Researcher: This site on an HTH marR-type domain-containing protein is crowded with arginines, so a binder has to accommodate positive charge while finding surface to pack against.

The target is: MSRYAVPPESPFALLPDDEIRAWYAFMKVQLRLRYEMNTQLRRDSGISLVDYDVLVALTSESTGTMALSDLAIRIGAERSRVSHQTRRMAARRWVTLHPRPDDRRITDVALTDDGRAMLVQASPAHIDFVRSVFLEALSPRQAAELSDVFERVFDRLIDRGTLPRPVDRP

The starting 71-residue minibinder is: GVDYPAAEREILRVGREGSVMAGFDILYDILEAAEDSGSFEEYLQAIAFVATVSPLLDEIAAEKEAEEERQ

Structure prediction before any mutation:
């Protein structure tokens, strides 16, 4: 019967067994993976996962600069969270903050050479960790299938959800 | 751990009497400390706390903006 002994009042009882299994697997991985990535970055590099995500997003911009609201959309975080974090990153000289004189609601976040160097320094250990806990568990075929599945689900999530579509590149 | 009822009271007081941004700074400092704690339970508690308090700070911001427009 079901792999999981799901009581009738459980929301999982509304799904067939294969969907229960897929949804539960996704749920248990996504939150724990982000927690472990943050723990690793703090231990090995002295930065948070949010610091890392900001640095990656800014590095992928040719100018190294993004409006704060666009940055929040890009990394999937609340604007107030990104505002808090980028002020802390500015104090550490990884970014600079440039309020627009004609509209105080807009602040540009610009990557510095120190911020770029921090990303370069932190990336090898972080990538090794992600490979160790996640990517190496997958065969090449499974990695390709995962990409196809998540790209379809992501498009559906944006189309049917409430979040704006981010710039969709690493 | 964190005394969440006391933290909520302080955050909202700071937001009302000072600035909403200062209130958010305290809120996210608490989340960051939980992220650094090495405890998944503390991490989950902090996420729930942020979800609870963030809308209250947004309400304070809206109230302050409305009051400033009346002046």
């Amino acid at each position: 019967m079901s792999r999981y002994a799901v009581p009738p009042e459980s929301p999982f009882a509304l799904l067939p067994d294969d969907e229960i299994r897929a949804w539960y697997a996704f749920m248990k991985v996504q939150l724990r993976l982000r927690y472990e990535m943050n723990t690793q970055l703090r231990r090995d590099s002295g930065i948070s996962l949010v610091d890392y995500d900001v640095l990656v997003a800014l590095t992928s911009e040719s100018t190294g600069t993004m409006a704060l609201s666009d940055l929040a959309i890009r990394i999937g975080a609340e604007r107030s969270r990104v505002s808090h974090q980028t002020r802390r990153m500015a104090a550490r000289r990884w970014v600079t903050l440039h309020p627009r004189p004609d509209d105080r609601r807009i602040t540009d976040v610009a990557l510095t050479d120190d911020g770029r160097a921090m990303l370069v320094q932190a990336s090898p250990a972080h990538i090794d960790f992600v490979r160790s806990v996640f990517l190496e568990a997958l065969s090449p075929r499974q990695a390709a299938e995962l990409s196809d599945v998540f790209e379809r689900v992501f498009d559906r999530l944006i189309d049917r959800g409430t979040l704006p579509r981010p710039v969709d590149r690493p | 751990g964190v005394d969440y009822p006391a933290a909520e009271r302080e955050i909202l007081r700071v937001g009302r009497e000072g600035s909403v941004m200062a209130g958010f700074d305290i809120l996210y400092d608490i989340l960051e400390a939980a992220e650094d704690s090495g405890s998944f339970e503390e991490y989950l508690q902090a996420i729930a706390f942020v979800a609870t308090v963030s809308p209250l700070l947004d309400e304070i911001a809206a109230e302050k903006e409305a009051e400033e427009e009346r002046q």

Modeller: All structures and outcomes here are computed, with no experimental support. The binder's helix 2 faces target Arg42 and the stretch from Glu78 to Arg88. Its helix 3 rests on target Leu31, Arg32 and Tyr35. Each variant is compared with the current lead, initially this design.

Researcher: What does Leu31Met/Glu32Tyr do to the binder?

Modeller: The modelled interface deteriorates. In helix 2, binder Leu31 only grazes target Arg81, but Glu32 forms salt bridges with target Arg42 and Arg88. Tyrosine cannot supply that charge, though without a reliable pose the cause is uncertain.

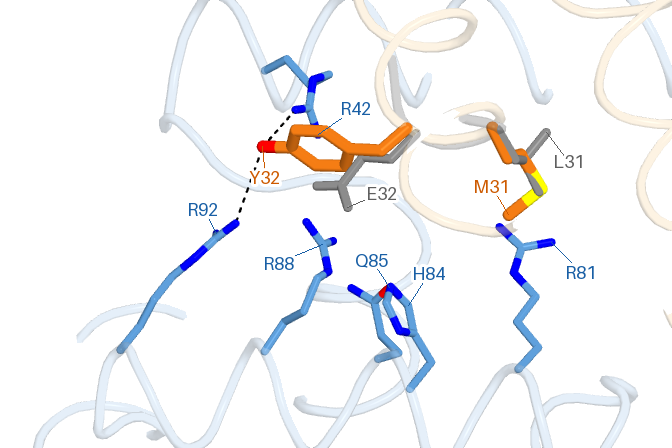
Leu31Met/Glu32Tyr, with old side chains gray and new ones orange, near target Arg42, Arg81 and Arg88 in blue. Only one of the repeated predictions is pictured each time, with dashes for its possible hydrogen bonds; the text goes by what most predictions agree on, which may be fewer bonds.

Researcher: And Phe24Tyr/Asp25Met?

Modeller: It also deteriorates, leaving no dependable placement. Binder Phe24 lies against target Ser80, while Asp25 hydrogen-bonds to target His84 and pairs with Arg87. Methionine is presumably a poor partner for those polar groups.

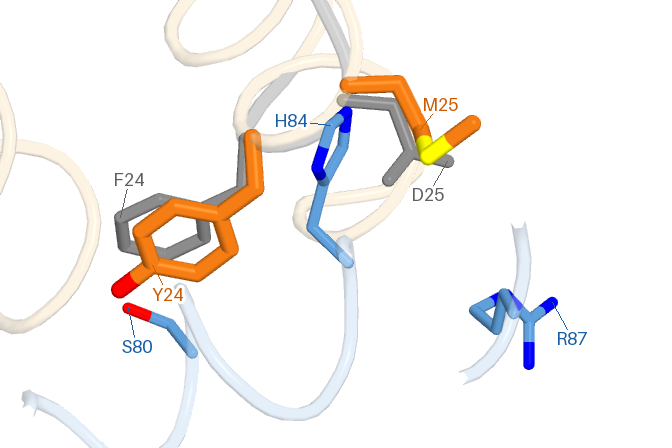
Phe24Tyr/Asp25Met near target Ser80, His84 and Arg87.

Researcher: What about Phe24Ser/Tyr28Phe/Glu32Tyr?

Modeller: The modelled interface deteriorates, and the new contacts are unresolved. Binder Tyr28 hydrogen-bonds to target Glu78 and Ser80, and phenylalanine lacks its hydroxyl. The ring at 24 and charge at 32 disappear too, so blame cannot be assigned.

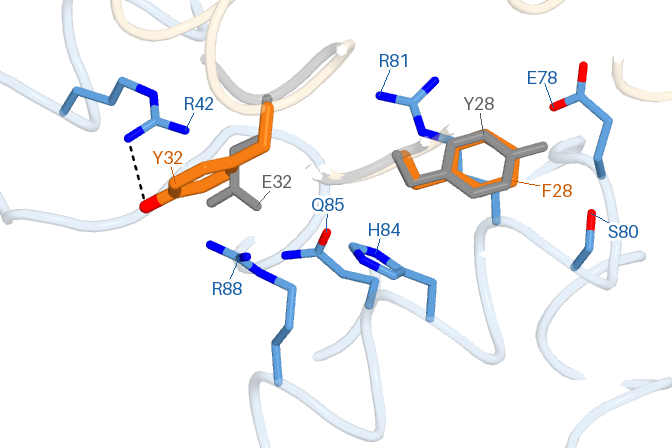
Tyr28Phe/Glu32Tyr near target Arg42, Glu78, Ser80 and Arg88.

Researcher: How does Met21Pro/Glu35Pro fare?

Modeller: The prediction deteriorates, with no trustworthy pose. Binder Met21 leans on target Arg87, and Glu35 pairs with target Arg81. Prolines offer neither reach nor charge, and may distort helix 2.

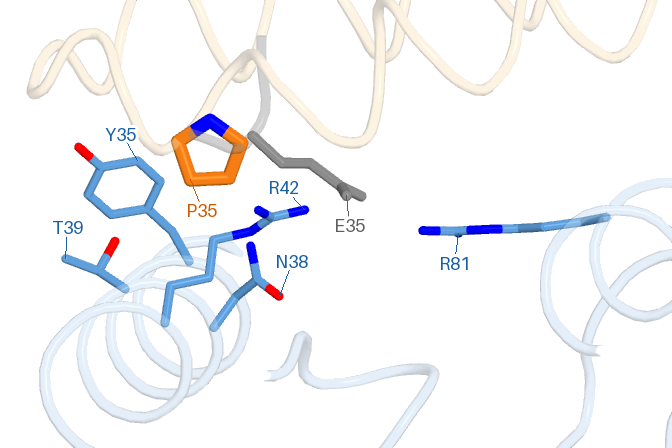
Glu35Pro near target Asn38, Arg42 and Arg81.

Researcher: And Phe24Tyr/Glu32Gly/Asp36Gln?

Modeller: Again the interface deteriorates, and the model cannot place the binder securely. Both acids that pair with target Arg42 are removed, and glycine may loosen the helix. The added hydroxyl at 24 cannot be judged separately.

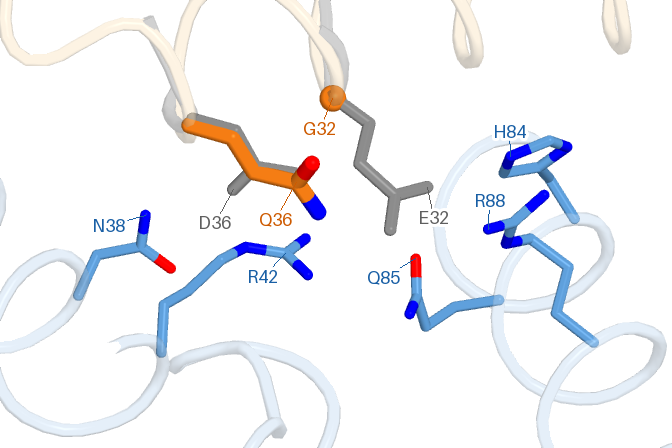
Glu32Gly/Asp36Gln laid onto the earlier design's pose, near target Arg42 and Arg88.

Researcher: What happens with Tyr28Trp/Glu32Asp?

Modeller: The modelled interface improves, making this the current lead. The larger ring of binder Trp28 covers target Glu78, Ser80, Arg81 and His84, keeping a hydrogen bond to Ser80. The shorter Asp32 bridges target Arg81 and Arg88 instead of Arg42 and Arg88. Either replacement could outweigh Met21's lost packing against target Arg87.

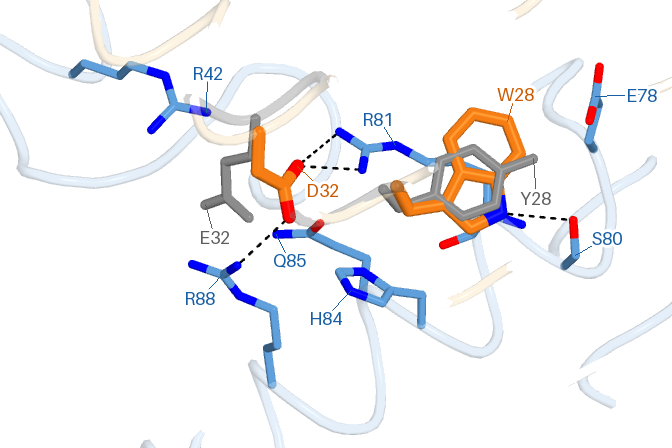
Tyr28Trp/Glu32Asp near target Glu78, Ser80, Arg81, His84 and Arg88.

Researcher: What about Asp29Met/Leu31Glu?

Modeller: Here the modelled interface deteriorates. Binder Asp29, in helix 2, hydrogen-bonds to target His84, which methionine merely brushes. Glu31 trades leucine's packing for a salt bridge with target Arg81, but Glu35 loses its own bridge there, suggesting little net gain.

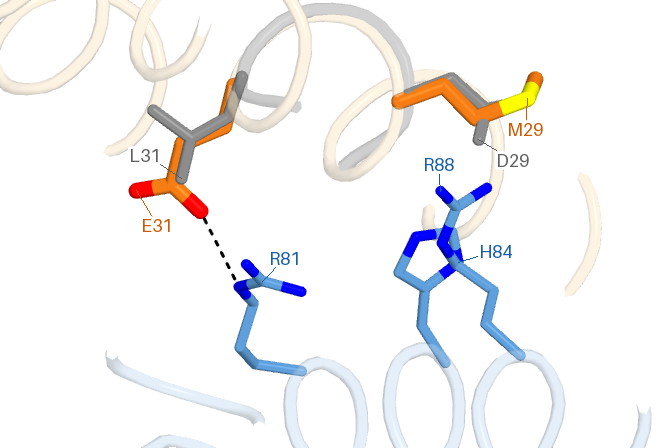
Asp29Met/Leu31Glu near target Arg81, His84 and Arg88.

Researcher: And Leu31Lys/Glu35His/Asp36Ala?

Modeller: It deteriorates sharply, and no credible pose emerges. Binder Glu35 and Asp36 between them pair with target Arg42 and Arg81. Removing both acids while adding lysine beside Arg81 probably turns attraction toward repulsion.

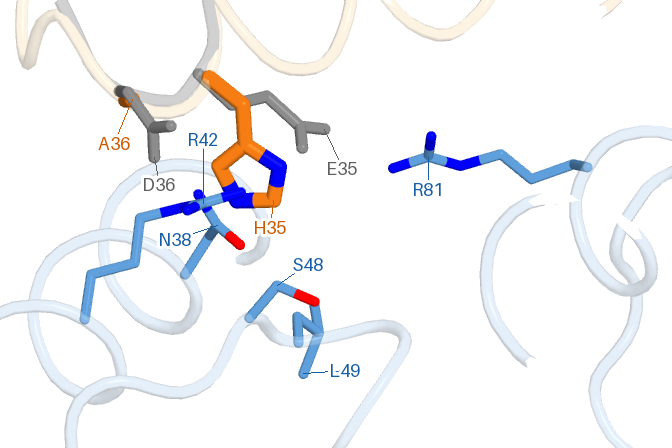
Glu35His/Asp36Ala laid onto the earlier design's pose, near target Arg42 and Arg81.

Researcher: How does Tyr43Lys/Ser54Thr fare?

Modeller: The modelled interface deteriorates greatly. In helix 3, binder Tyr43 rests against target Tyr35, and Ser54 hydrogen-bonds to target Glu78. Lysine removes an aromatic face and threonine's methyl might crowd that bond, but the placement is too uncertain to tell.

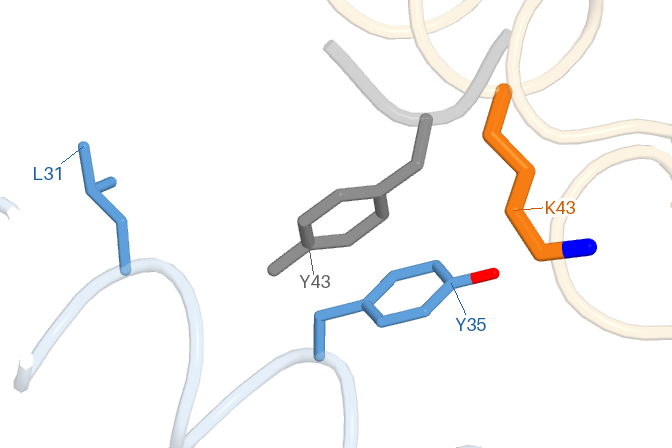
Tyr43Lys near target Leu31 and Tyr35.

Researcher: What does Trp28Phe/Tyr43Ala do?

Modeller: A large deterioration follows, with no settled pose. Phenylalanine lacks tryptophan's breadth and hydrogen-bond donor beside target Ser80, and alanine offers target Tyr35 little surface. Packing probably suffers on both helices.

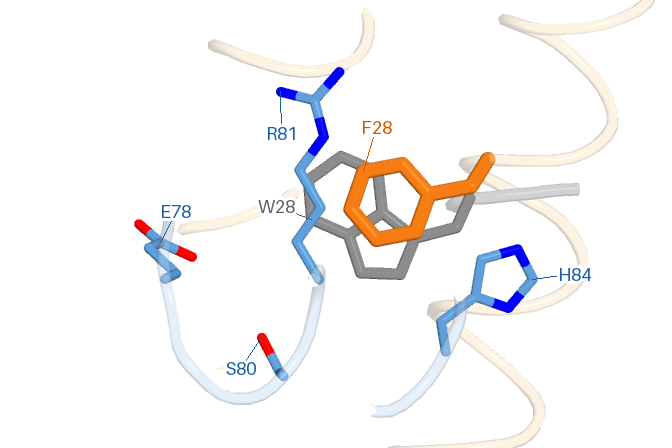
Trp28Phe near target Glu78, Ser80, Arg81 and His84.

Researcher: And Asp29Asn/Asp36Glu?

Modeller: The modelled interface is essentially unchanged, so the current lead stays. Binder Asn29 keeps the hydrogen bond to target His84. Glu36 contacts target Arg42 without the former salt bridge, while Glu35 gains a backbone hydrogen bond there. Neither the charge at 29 nor that bridge seems essential.

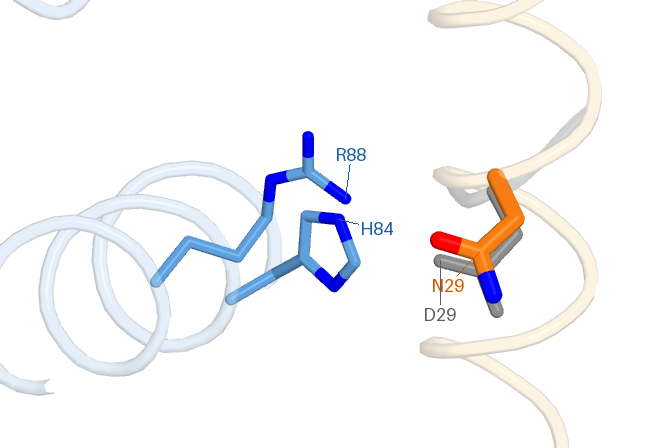
Asp29Asn near target His84 and Arg88.

Researcher: What about Leu31Asn/Asp36Asn?

Modeller: This improves the modelled interface and becomes the current lead. Binder Asn31 only skims target Arg81, where leucine packs. Asn36 stays against target Arg42, but positions 35 and 36 both lose their salt bridges to it. These contacts do not explain the gain.

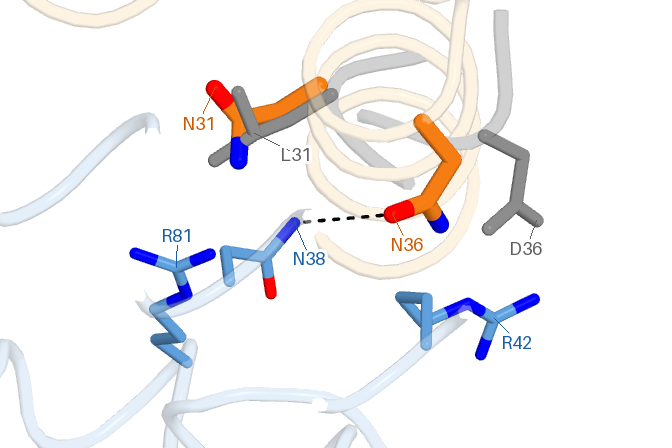
Leu31Asn/Asp36Asn near target Asn38, Arg42 and Arg81.

Researcher: And Asp29Leu/Asn36Ser?

Modeller: The prediction deteriorates severely. Binder Leu29 cannot keep the hydrogen bond to target His84, and the short Ser36 scarcely reaches target Arg42. Trp28 also loses its packing against target Glu78. A hydrogen bond from Asp25 to target His84 apparently fails to compensate.

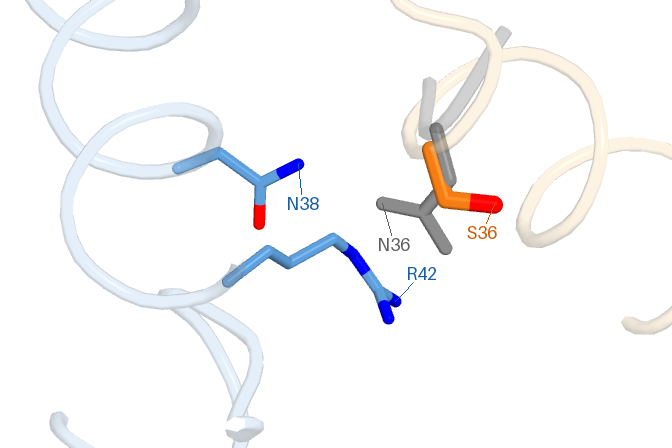
Asn36Ser near target Asn38 and Arg42.

Researcher: What happens with Trp28Phe/Asn31Leu/Asp32Glu?

Modeller: The modelled interface deteriorates steeply, and the binder's position is unclear. Residues 31 and 32 revert to their starting identities, while phenylalanine replaces the broad ring bonded to target Ser80. Every Phe28 variant fares poorly, which casts suspicion on it, although none isolates it.

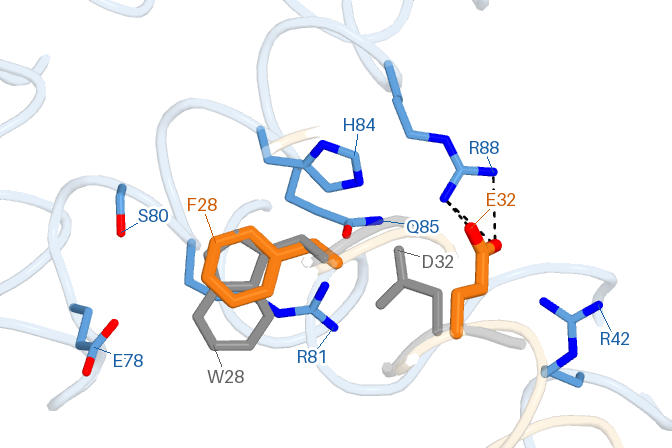
Trp28Phe/Asp32Glu near target Ser80, Arg81, His84 and Arg88.

Researcher: How about Glu35Asp/Phe40Tyr?

Modeller: It deteriorates. Binder Asp35 keeps the bridge to target Arg81 and adds a backbone hydrogen bond with target Asn38, while Asp29 gains a bridge to target Arg88. However, Phe40 in helix 3 covers target Leu31, Arg32 and Tyr35, and the more polar tyrosine loses the leucine contact. That may be the cost.

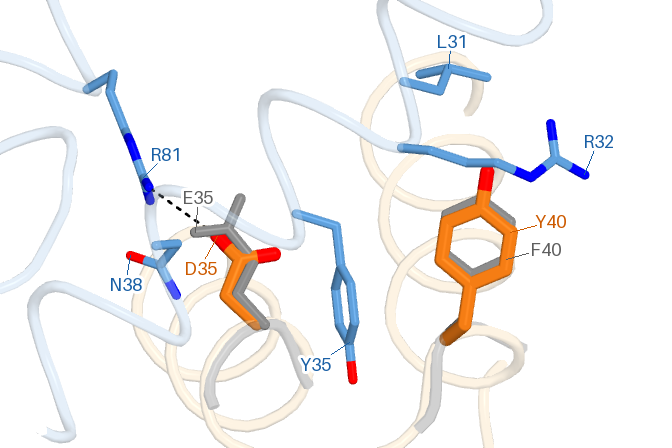
Glu35Asp/Phe40Tyr near target Leu31, Tyr35, Asn38 and Arg81.

Researcher: And Phe24Ala/Asn31His/Asp32Asn?

Modeller: The modelled interface holds about level, and the variant is not kept. Binder Ala24 hardly meets target Ser80, His31 remains marginal at target Arg81, and Asn32 gives up the bridges to target Arg81 and Arg88. Glu35 gains packing against target Asn38, but why the losses cost so little is unclear.

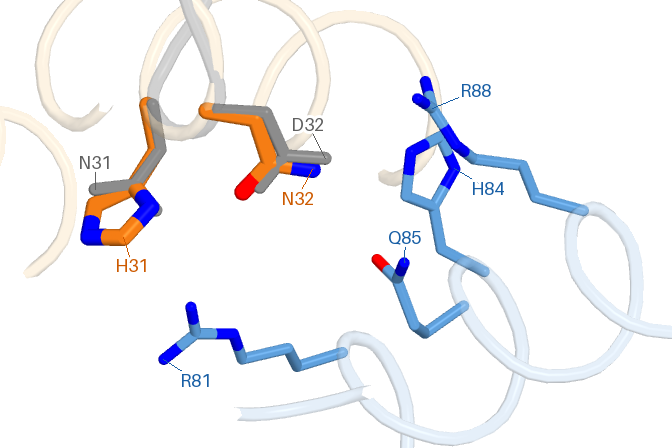
Asn31His/Asp32Asn near target Arg81, His84, Gln85 and Arg88.

Researcher: What does Met21Glu/Leu44Gln/Asp58Lys do?

Modeller: The modelled interface improves, and all three replacements are kept. Binder Glu21 adds a salt bridge to the packing against target Arg87. In helix 3, Lys58 pairs with target Glu78, where aspartate makes no steady contact, while Gln44 largely gives up target Leu31. Asp29 also gains a bridge to target Arg88. Better charge matching is a plausible cause, though no replacement is isolated.

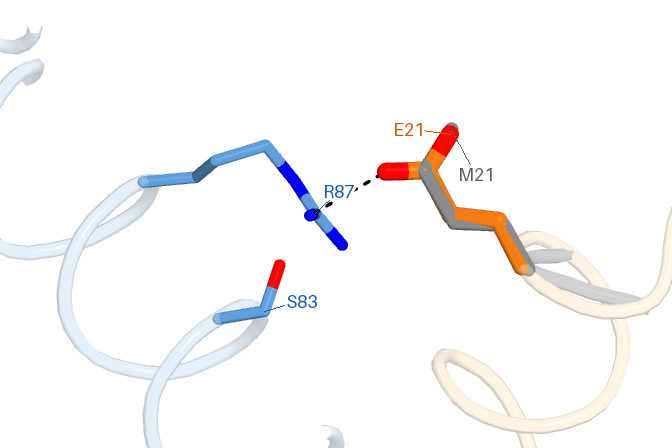
Met21Glu near target Ser83 and Arg87.

Researcher: Which design is best overall?

Modeller: That one, carrying Met21Glu/Tyr28Trp/Leu31Asn/Glu32Asp/Asp36Asn/Leu44Gln/Asp58Lys. Its interface is confidently predicted and greatly improved over the start.

Its sequence is: GVDYPAAEREILRVGREGSVEAGFDILWDINDAAENSGSFEEYQQAIAFVATVSPLLKEIAAEKEAEEERQ

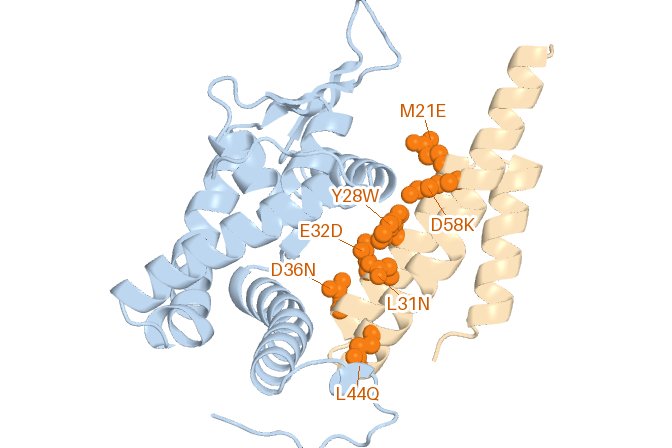
The final complex, with the target pale blue, the binder pale orange and side chains that differ from the start as orange spheres.

Researcher: So what does this target want from a binder?

Modeller: The predictions favor an acidic helix 2 built around Trp28, whose ring spans target Glu78, Ser80, Arg81 and His84. Binder Glu21 and Asp25 meet target Arg87, while Asp32 and Glu35 meet target Arg81. Position 29 suits a hydrogen-bonding partner for target His84, either aspartate or asparagine, and neutral Asn36 serves against target Arg42. On helix 3, they favor aromatic Phe40 and Tyr43 around target Tyr35, with Ser54 and a positive Lys58 facing target Glu78.

Because the replacements come in groups, individual preferences remain inferences, and the ring at 24 and charge at 32 appear dispensable in one combination. The predictions disfavor phenylalanine at 28, hydrophobic residues at 29, losing the ring at 43, proline or glycine at helix 2's contact positions, and stripping several acids from the face that meets the arginines.